The target, an Hpt domain protein from Oceanospirillales, presents a helical surface where greasy side chains lie among acidic and basic ones. A binder has to cover the nonpolar parts without stranding charged groups away from water. Here the binder is a nanobody, with variable loops CDR1, CDR2 and CDR3, and residues are numbered sequentially along each chain. Every structure and binding change below is a computer prediction, not a measurement.

Target sequence: MLNLESLHEMVGNDPDMVKELLGQFIETTQDDMRNLQDAIAAGNTRDVAGLAHRIKGSCFVVGASQLAEFADLLERDGREDNASRFDDLSSKIAAEFQQVLNAIDKLR

Starting nanobody: QVQLAESGGGLVQAGGSLRLSCAASGRTSSEFYLGWFRQAPGKERDFVAGILLLTGFIYYADSVKGRFTITRDNYKNTLYLQMDSLKPEDTAVYYCKGIEPGSGPISFSTVWGQGTLVTVSS

Predicted complex (target, then binder):
């Protein structure tokens, strides 16, 4: 679910700026999720941690708390060189991102 | 808590330039936002420009695009606003605003600087 308080604090209530930040969130997170799959397939736990960190930070913009929680867990596992949950957490991230996209669509 | 200090305001002729600084001190994080707002006489604070520090993405209000530029100095924790082609309509008190992550993944706190006056004469 979304909470746009932080976004409004960043750019005020201008609808064009809100749309721009939401669009940036979508594009950045899609790119990071693609790179995340590549890092998982390569067994690169450091890159997984870095990409999860980026996704977590992007969730701050739109207040996507559930997505941020999954990304936080994945980041921690990556920093600990623990790939045992990578597939599970990446699937949860993908599913939650779709829910976030649906919520963004309803704002339009 | 981060603390913000603006400087660089002053009086300038239309068409001129100024560079504002926002020095951030105290607890800082690569995840926070820094930005500029302005308040003209009798108006509310309006967004001018900002940067998401984690990704480096920079945003500008339409009224300043092409004329104002954000840069930063990571060593000094300082955000700059280069203001070119200034117009009398740009006259305002300019405020730096910071947003820091809180204890949860989406929690945050905000801080404002004290402001710096920019006056653009015709």

## Design 1

What do Y59N in CDR2 and I99H in CDR3 do to the starting nanobody?

Result: Computed binding goes down, so both are dropped. Binder Y59 lies against target E20 and L21, which N59 only grazes. Binder I99 touches target E9, M10 and F60, while H99 finds no lasting partner. The nanobody shifts, and its K97 loses a salt bridge to target E9. Lost nonpolar contact is a likely cause, though neither mutation is isolated.

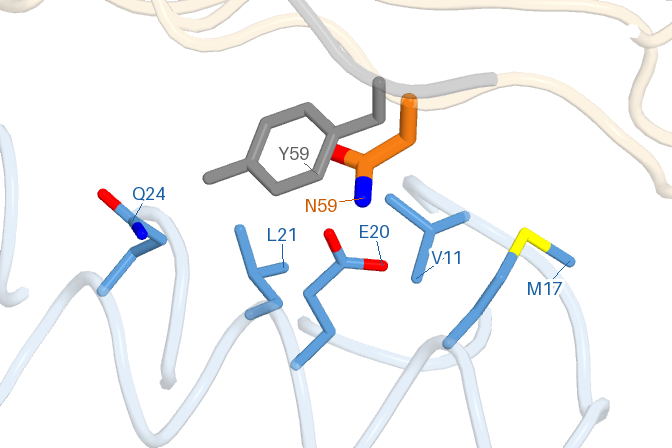
Y59N near target V11, M17, E20 and L21, with the old side chain gray, the new one orange and target residues blue. The close-ups each come from a single predicted structure, whose polar contacts are dashed; the description keeps to bonds found in a majority of the models.

## Design 2

How does adding a hydroxyl with F57Y in CDR2 affect the starting nanobody?

Result: Predicted affinity rises, making this the best design so far. Binder F57 touches only target Q24. Tyrosine keeps that contact, reaches L21 and E20, and hydrogen-bonds to E20. It probably suits this spot by pairing a ring for the leucine with a donor for the carboxylate.

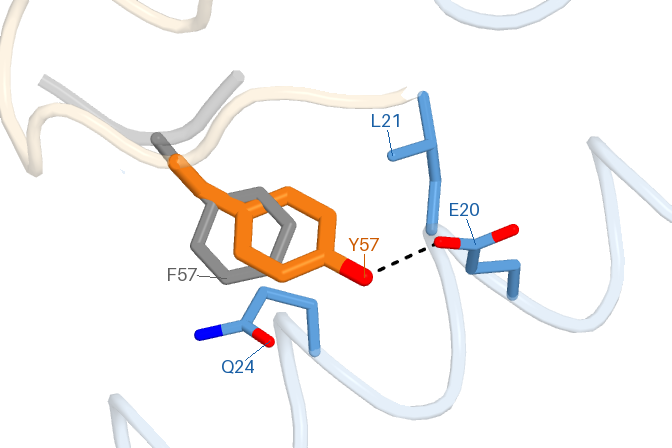
F57Y beside target E20, L21 and Q24.

## Design 3

What follows from F32V in CDR1 together with S107E in CDR3?

Result: Computed binding holds level, and neither is kept. Binder position 32 meets target F60 as either phenylalanine or valine, and position 107 only brushes it before and after. The new charge probably stays in water.

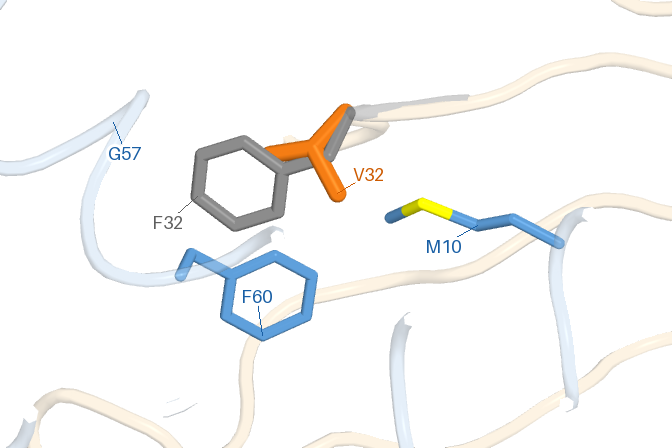
F32V with target M10, G57 and F60.

## Design 4

Does shortening a CDR2 side chain with L52V matter?

Result: The mutation is predicted to diminish binding, so leucine stays. Binder L52 rests against target M10 and V61, which valine hardly reaches, and binder Y57 also loses target L21. Valine is just as nonpolar in character, so the likely problem is length.

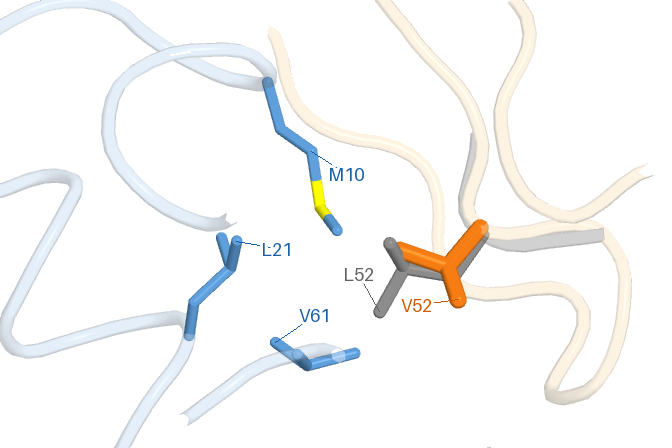
L52V with target M10, L21 and V61.

## Design 5

How does the nanobody fare with Y33N, L54I and F108Y, one in each loop?

Result: The trio is predicted to boost binding and joins F57Y in the best design so far. Binder N33 still touches target M10 but gives up the tyrosine's hydrogen bond to its backbone. Binder I54 keeps target R54 and G57, and binder Y108 keeps target E5, S6, E9 and F60. Elsewhere, binder E31 gains target H53, and binder P101 replaces F32 against target F60. These small shifts do not clearly explain the gain, and no single mutation can take credit.

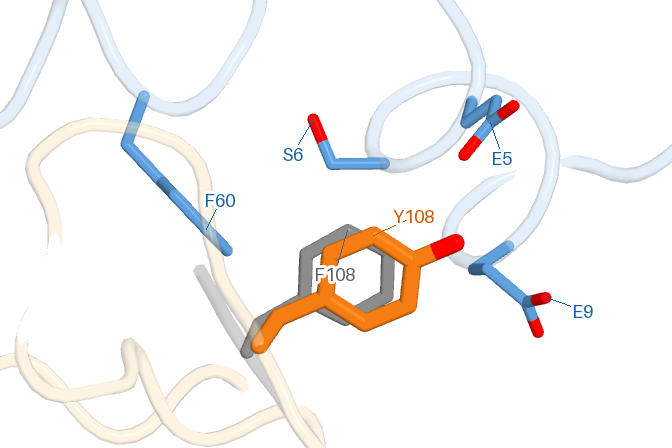
F108Y beside target E5, S6, E9 and F60.

## Design 6

What happens when I99L moves a side-chain branch in CDR3?

Result: The swap is predicted to be tolerated, with no real gain, and is not kept. Like isoleucine, binder L99 touches target E9, M10 and F60. It adds target S6, while binder P101 loses target F60. Either isomer seems able to fill this space.

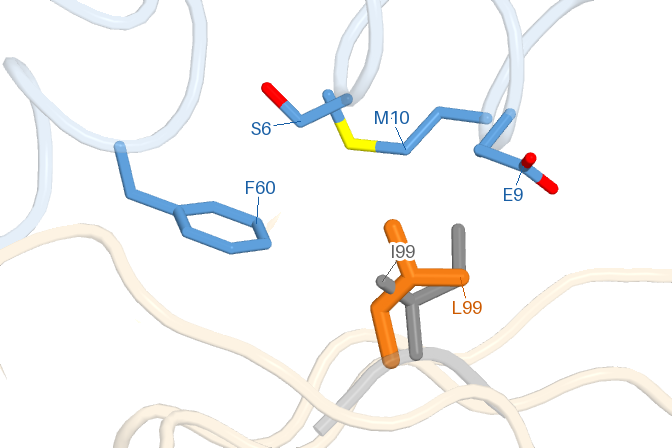
I99L among target S6, E9, M10 and F60.

## Design 7

And if I99L comes with a second CDR3 mutation, T110V?

Result: Computed binding goes up, and both enter the best design so far. Binder positions 99 and 110 keep their partners, with V110 against target E9. Binder F32 regains target F60, binder P105 reaches target K56, and binder I106 reaches target C59, while binder E31 and P101 lose their contacts.

Since I99L alone is neutral, the gain probably comes from T110V or the pairing. A methyl in place of threonine's hydroxyl may sit better against the carbon stem of target E9.

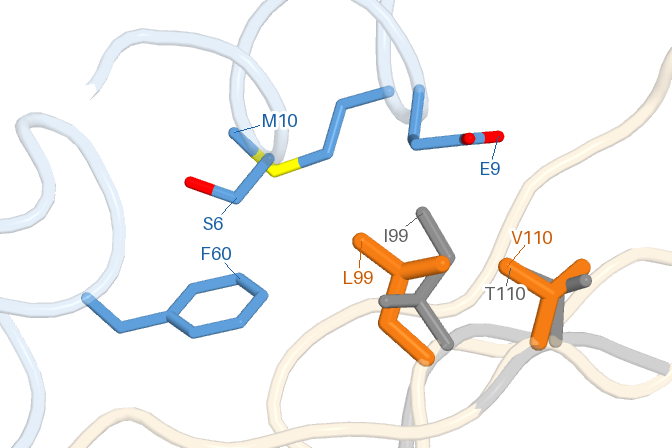
I99L and T110V with target S6, E9, M10 and F60.

## Design 8

What does I106L do in CDR3?

Result: Predicted affinity is about the same, so isoleucine stays. Binder I106 covers target C59, F60, G63 and S65. Leucine adds A64 and A68, but binder P105 loses target K56, which may offset the wider reach.

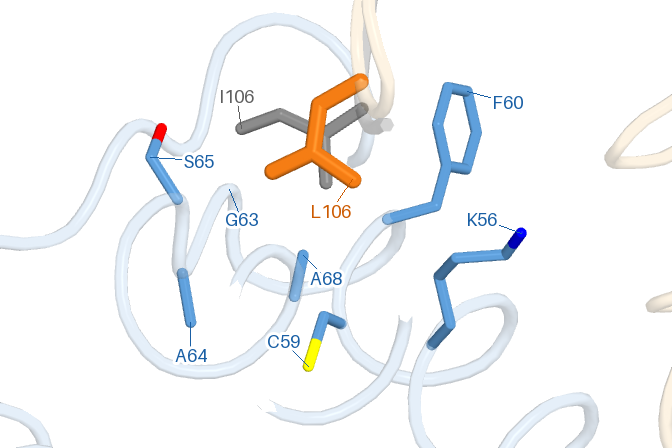
I106L near target C59, F60, G63, A64, S65 and A68.

## Design 9

What is the combined effect of F32I, I54H and I106Y across the loops?

Result: Predicted affinity falls, and the set is discarded. Binder I32 loses target F60. Binder H54 still meets target H53 and G57 but exchanges packing against R54 for a backbone hydrogen bond. Binder Y106 keeps only target S65, giving up C59, F60 and G63. Reduced cover of target F60 may be to blame, but the mutations cannot be separated.

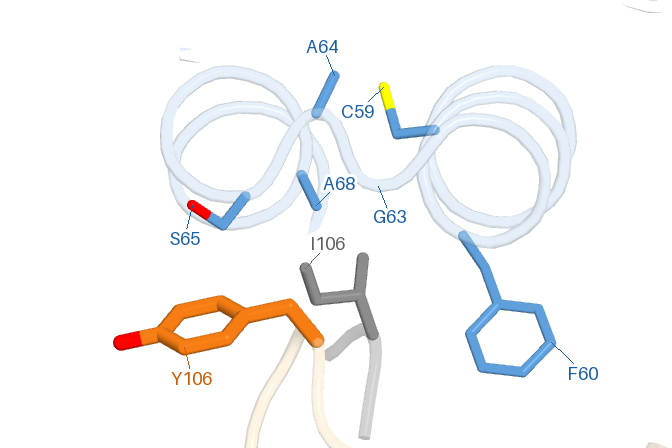
I106Y near target C59, F60, G63 and S65.

## Design 10

Does removing a CDR3 hydroxyl with S107A make a difference?

Result: Computed binding is essentially unchanged, and serine stays. Neither side chain keeps in touch with the target, so the hydroxyl apparently contributes little.

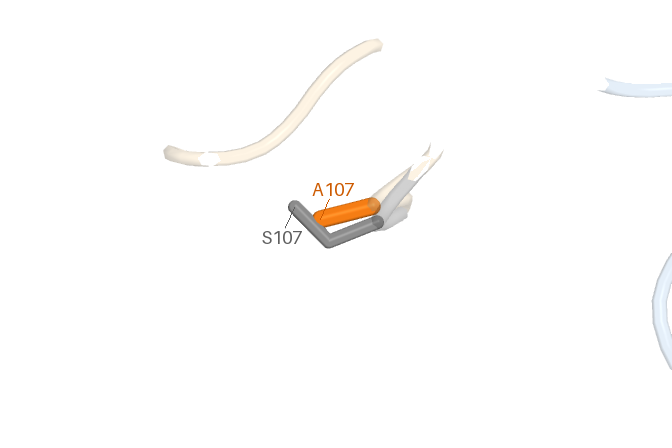
S107A, with no target residue close enough to draw.

## Design 11

How do I58T in CDR2 and S109P in CDR3 fare together?

Result: The pair is predicted to be severely damaging and is dropped. Neither position has a lasting target contact before or after, yet binder F32 loses target F60 and binder L52 loses target M10. The effect is presumably indirect. Proline restricts the backbone and removes its amide hydrogen, which could reshape CDR3.

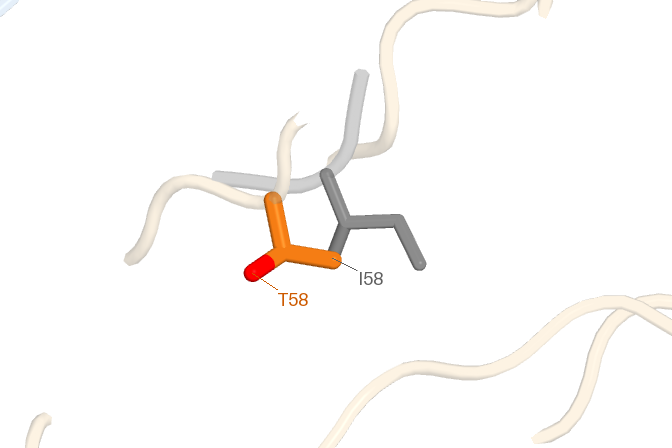
I58T, with no target residue within drawing range.

## Design 12

What comes of combining I106L and S107A?

Result: Predicted affinity hardly moves, and neither is adopted. Binder L106 gains target A64 and A68 but loses S65, while binder A107 stays clear of the target. Binder P105 loses target K56, and binder F47 loses target M10. Two neutral mutations remain neutral together.

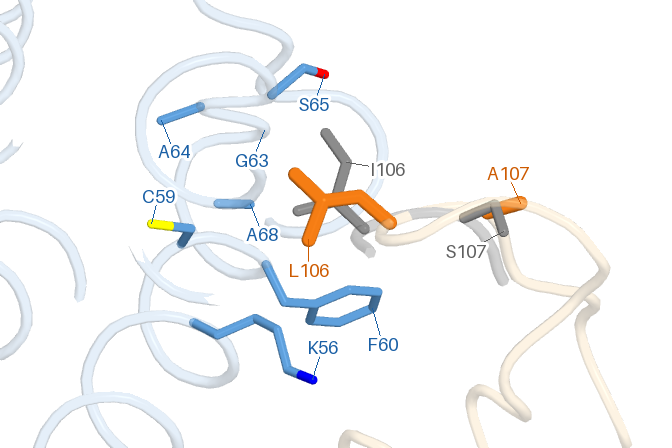
I106L and S107A with target C59, F60, G63, A64 and A68.

## Design 13

How does the design respond to F32Y, Y57R and L99Q, one in each loop?

Result: Computed binding drops sharply, and all are rejected. The model cannot place this nanobody reliably, so its new contacts are unknown. The mutations replace binder Y57, which lies over target L21 and bonds to E20, and binder F32 and L99, which both touch target F60. Added polarity at these partly greasy spots is a plausible cause.

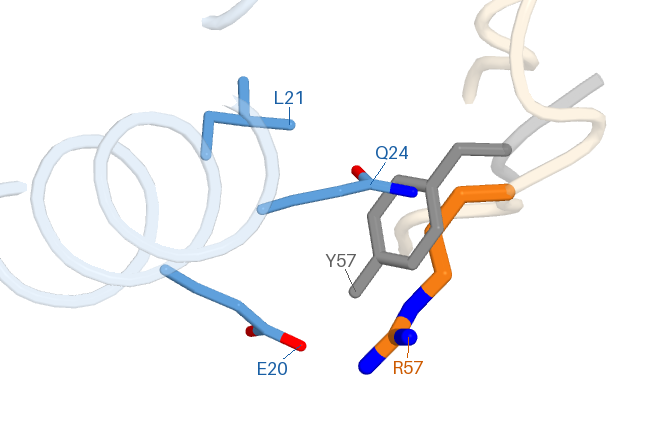
Y57R with target E20, L21 and Q24.

## Design 14

What does I58T do by itself?

Result: It is predicted to be tolerated, without benefit, and is not kept. Binder position 58 still has no lasting target contact, although nearby contacts shuffle. This points to S109P, alone or with I58T, as the source of the loss in design 11. Lost contacts from binder F32 to target F60 and binder L52 to target M10 recur here, so they cannot by themselves explain that loss.

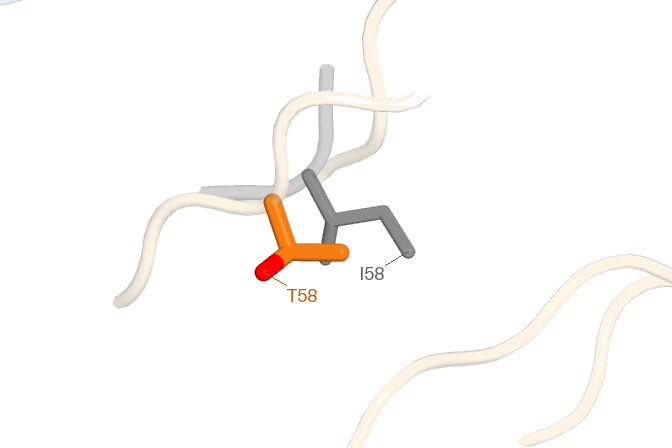
I58T alone, with no target residue near enough to show.

## Design 15

What happens when Y59F removes a hydroxyl from CDR2?

Result: Computed binding goes down, so tyrosine stays. Both rings lie against target V11, M17 and L21, and the small shifts elsewhere also occur in the neutral design 14. The contacts therefore do not explain the loss. The hydroxyl may suit the polar edge of this patch, though no hydrogen bond to the target is seen.

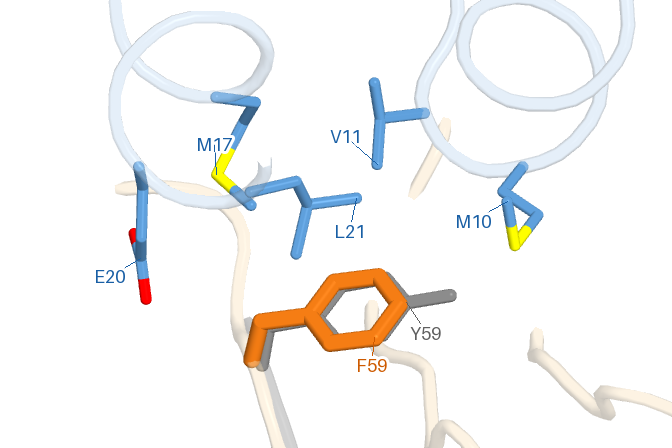
Y59F beside target M10, V11, M17, E20 and L21.

## Design 16

What does T28L in CDR1 do alongside I106L?

Result: Predicted affinity stays about level, and neither is carried forward. Binder position 28 remains off the interface, and binder L106 again adds target A64 and A68. Binder S30 and E31 form hydrogen bonds to target H53, while binder F32 and P105 lose their contacts. New hydrogen bonds need not bring a net gain.

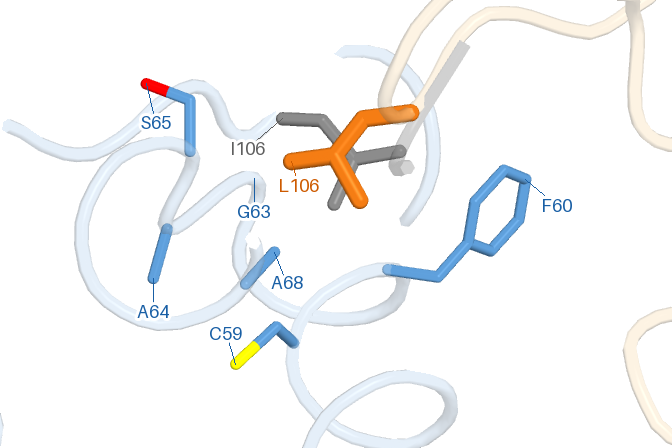
I106L with target C59, F60, G63, A64, S65 and A68.

## Design 17

What is the effect of Y59R in CDR2 with V110N in CDR3?

Result: Predicted affinity falls steeply, and both are dropped. No trustworthy binding arrangement emerges. Arginine replaces the binder ring that covers target V11, M17 and L21, and asparagine replaces the valine against target E9. Nearby target acids might seem to welcome arginine, but any attraction apparently fails to make up for the combined changes.

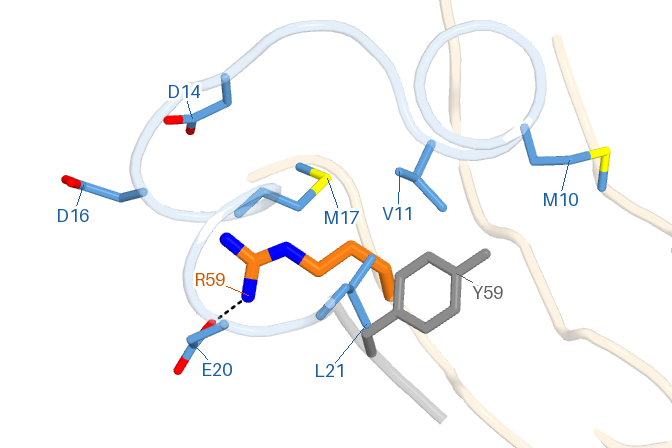
Y59R near target V11, D14, D16, M17, E20 and L21.

## Design 18

How do F32I in CDR1 and I54W and Y59V in CDR2 fare as a group?

Result: They are predicted to diminish binding greatly and are discarded. Binder I32 loses target F60. Binder W54 touches target H53 and makes a backbone hydrogen bond with R54, but no longer packs against R54 or G57. Binder V59 keeps target M17 and L21 but loses V11. All three are hydrophobic, so poor shape is a likely problem, though the blame cannot be divided.

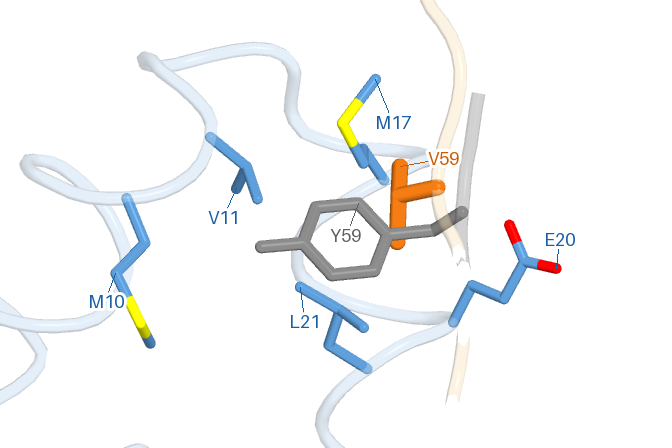
Y59V with target M10, V11, M17, E20 and L21.

## Design 19

What does Y57V do in CDR2?

Result: Computed binding goes down a long way, so tyrosine stays. Valine merely skims target Q24 and T28, giving up the hydrogen bond to E20 and the packing against E20 and L21. Binder N33 also loses target M10, and binder I54 loses target R54. Together with design 2, this suggests that both the ring's reach and its hydroxyl matter.

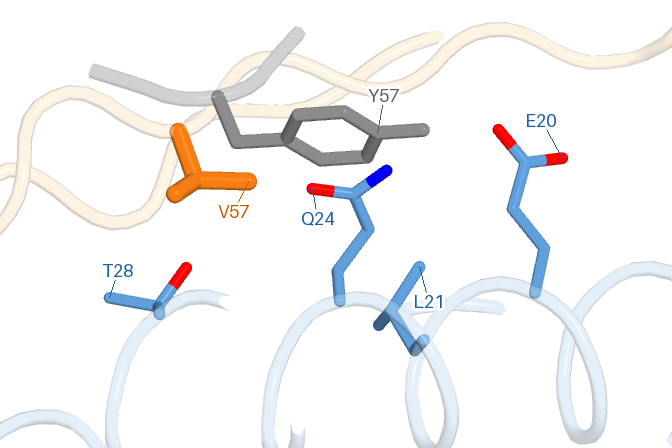
Y57V near target E20, L21, Q24 and T28.

## What the target wants

The best overall is design 7, carrying Y33N, L54I, F57Y, I99L, F108Y and T110V. Its modelled interface is confident, and it is predicted to bind far better than the starting nanobody.

Final nanobody: QVQLAESGGGLVQAGGSLRLSCAASGRTSSEFNLGWFRQAPGKERDFVAGILLITGYIYYADSVKGRFTITRDNYKNTLYLQMDSLKPEDTAVYYCKGLEPGSGPISYSVVWGQGTLVTVSS

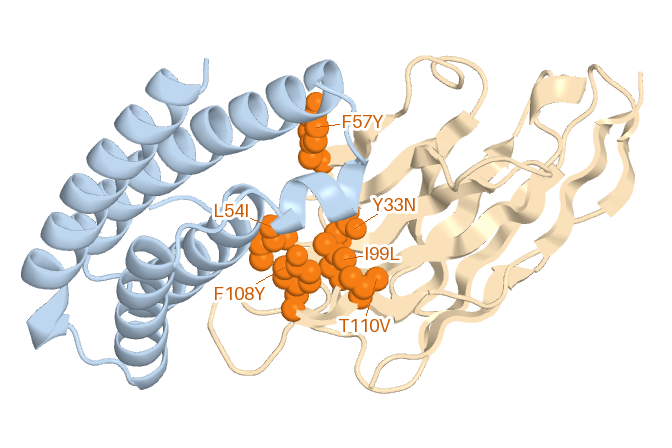
The final complex, with the target pale blue, the binder pale orange and side chains that differ from the start as orange spheres.

The predictions favor nonpolar cover for target M10, V11, M17, L21, F60 and V61, with polar groups at the edges. In CDR2, that means tyrosine at 57 to bond with target E20, tyrosine at 59 over target V11, M17 and L21, and leucine's length at 52. Framework F47 helps cover the same patch. Isoleucine at 54 and asparagine at 33 fit, though neither is tested alone.

In CDR3, the favored design keeps the salt bridge from K97 to target E9 and places Y108 and V110 against that glutamate. Positions 99 and 106, both on target F60, accept leucine or isoleucine. Binder positions 28, 58 and 107 tolerate the mutations tried but offer no predicted gain.

The predictions argue against shortening binder residues 52 or 57 and against removing the hydroxyl at 59. Less certainly, since these occur only in combinations, they disfavor arginine at 57 or 59, polar residues at 99, asparagine at 110, rings at 54 or 106, and proline at 109.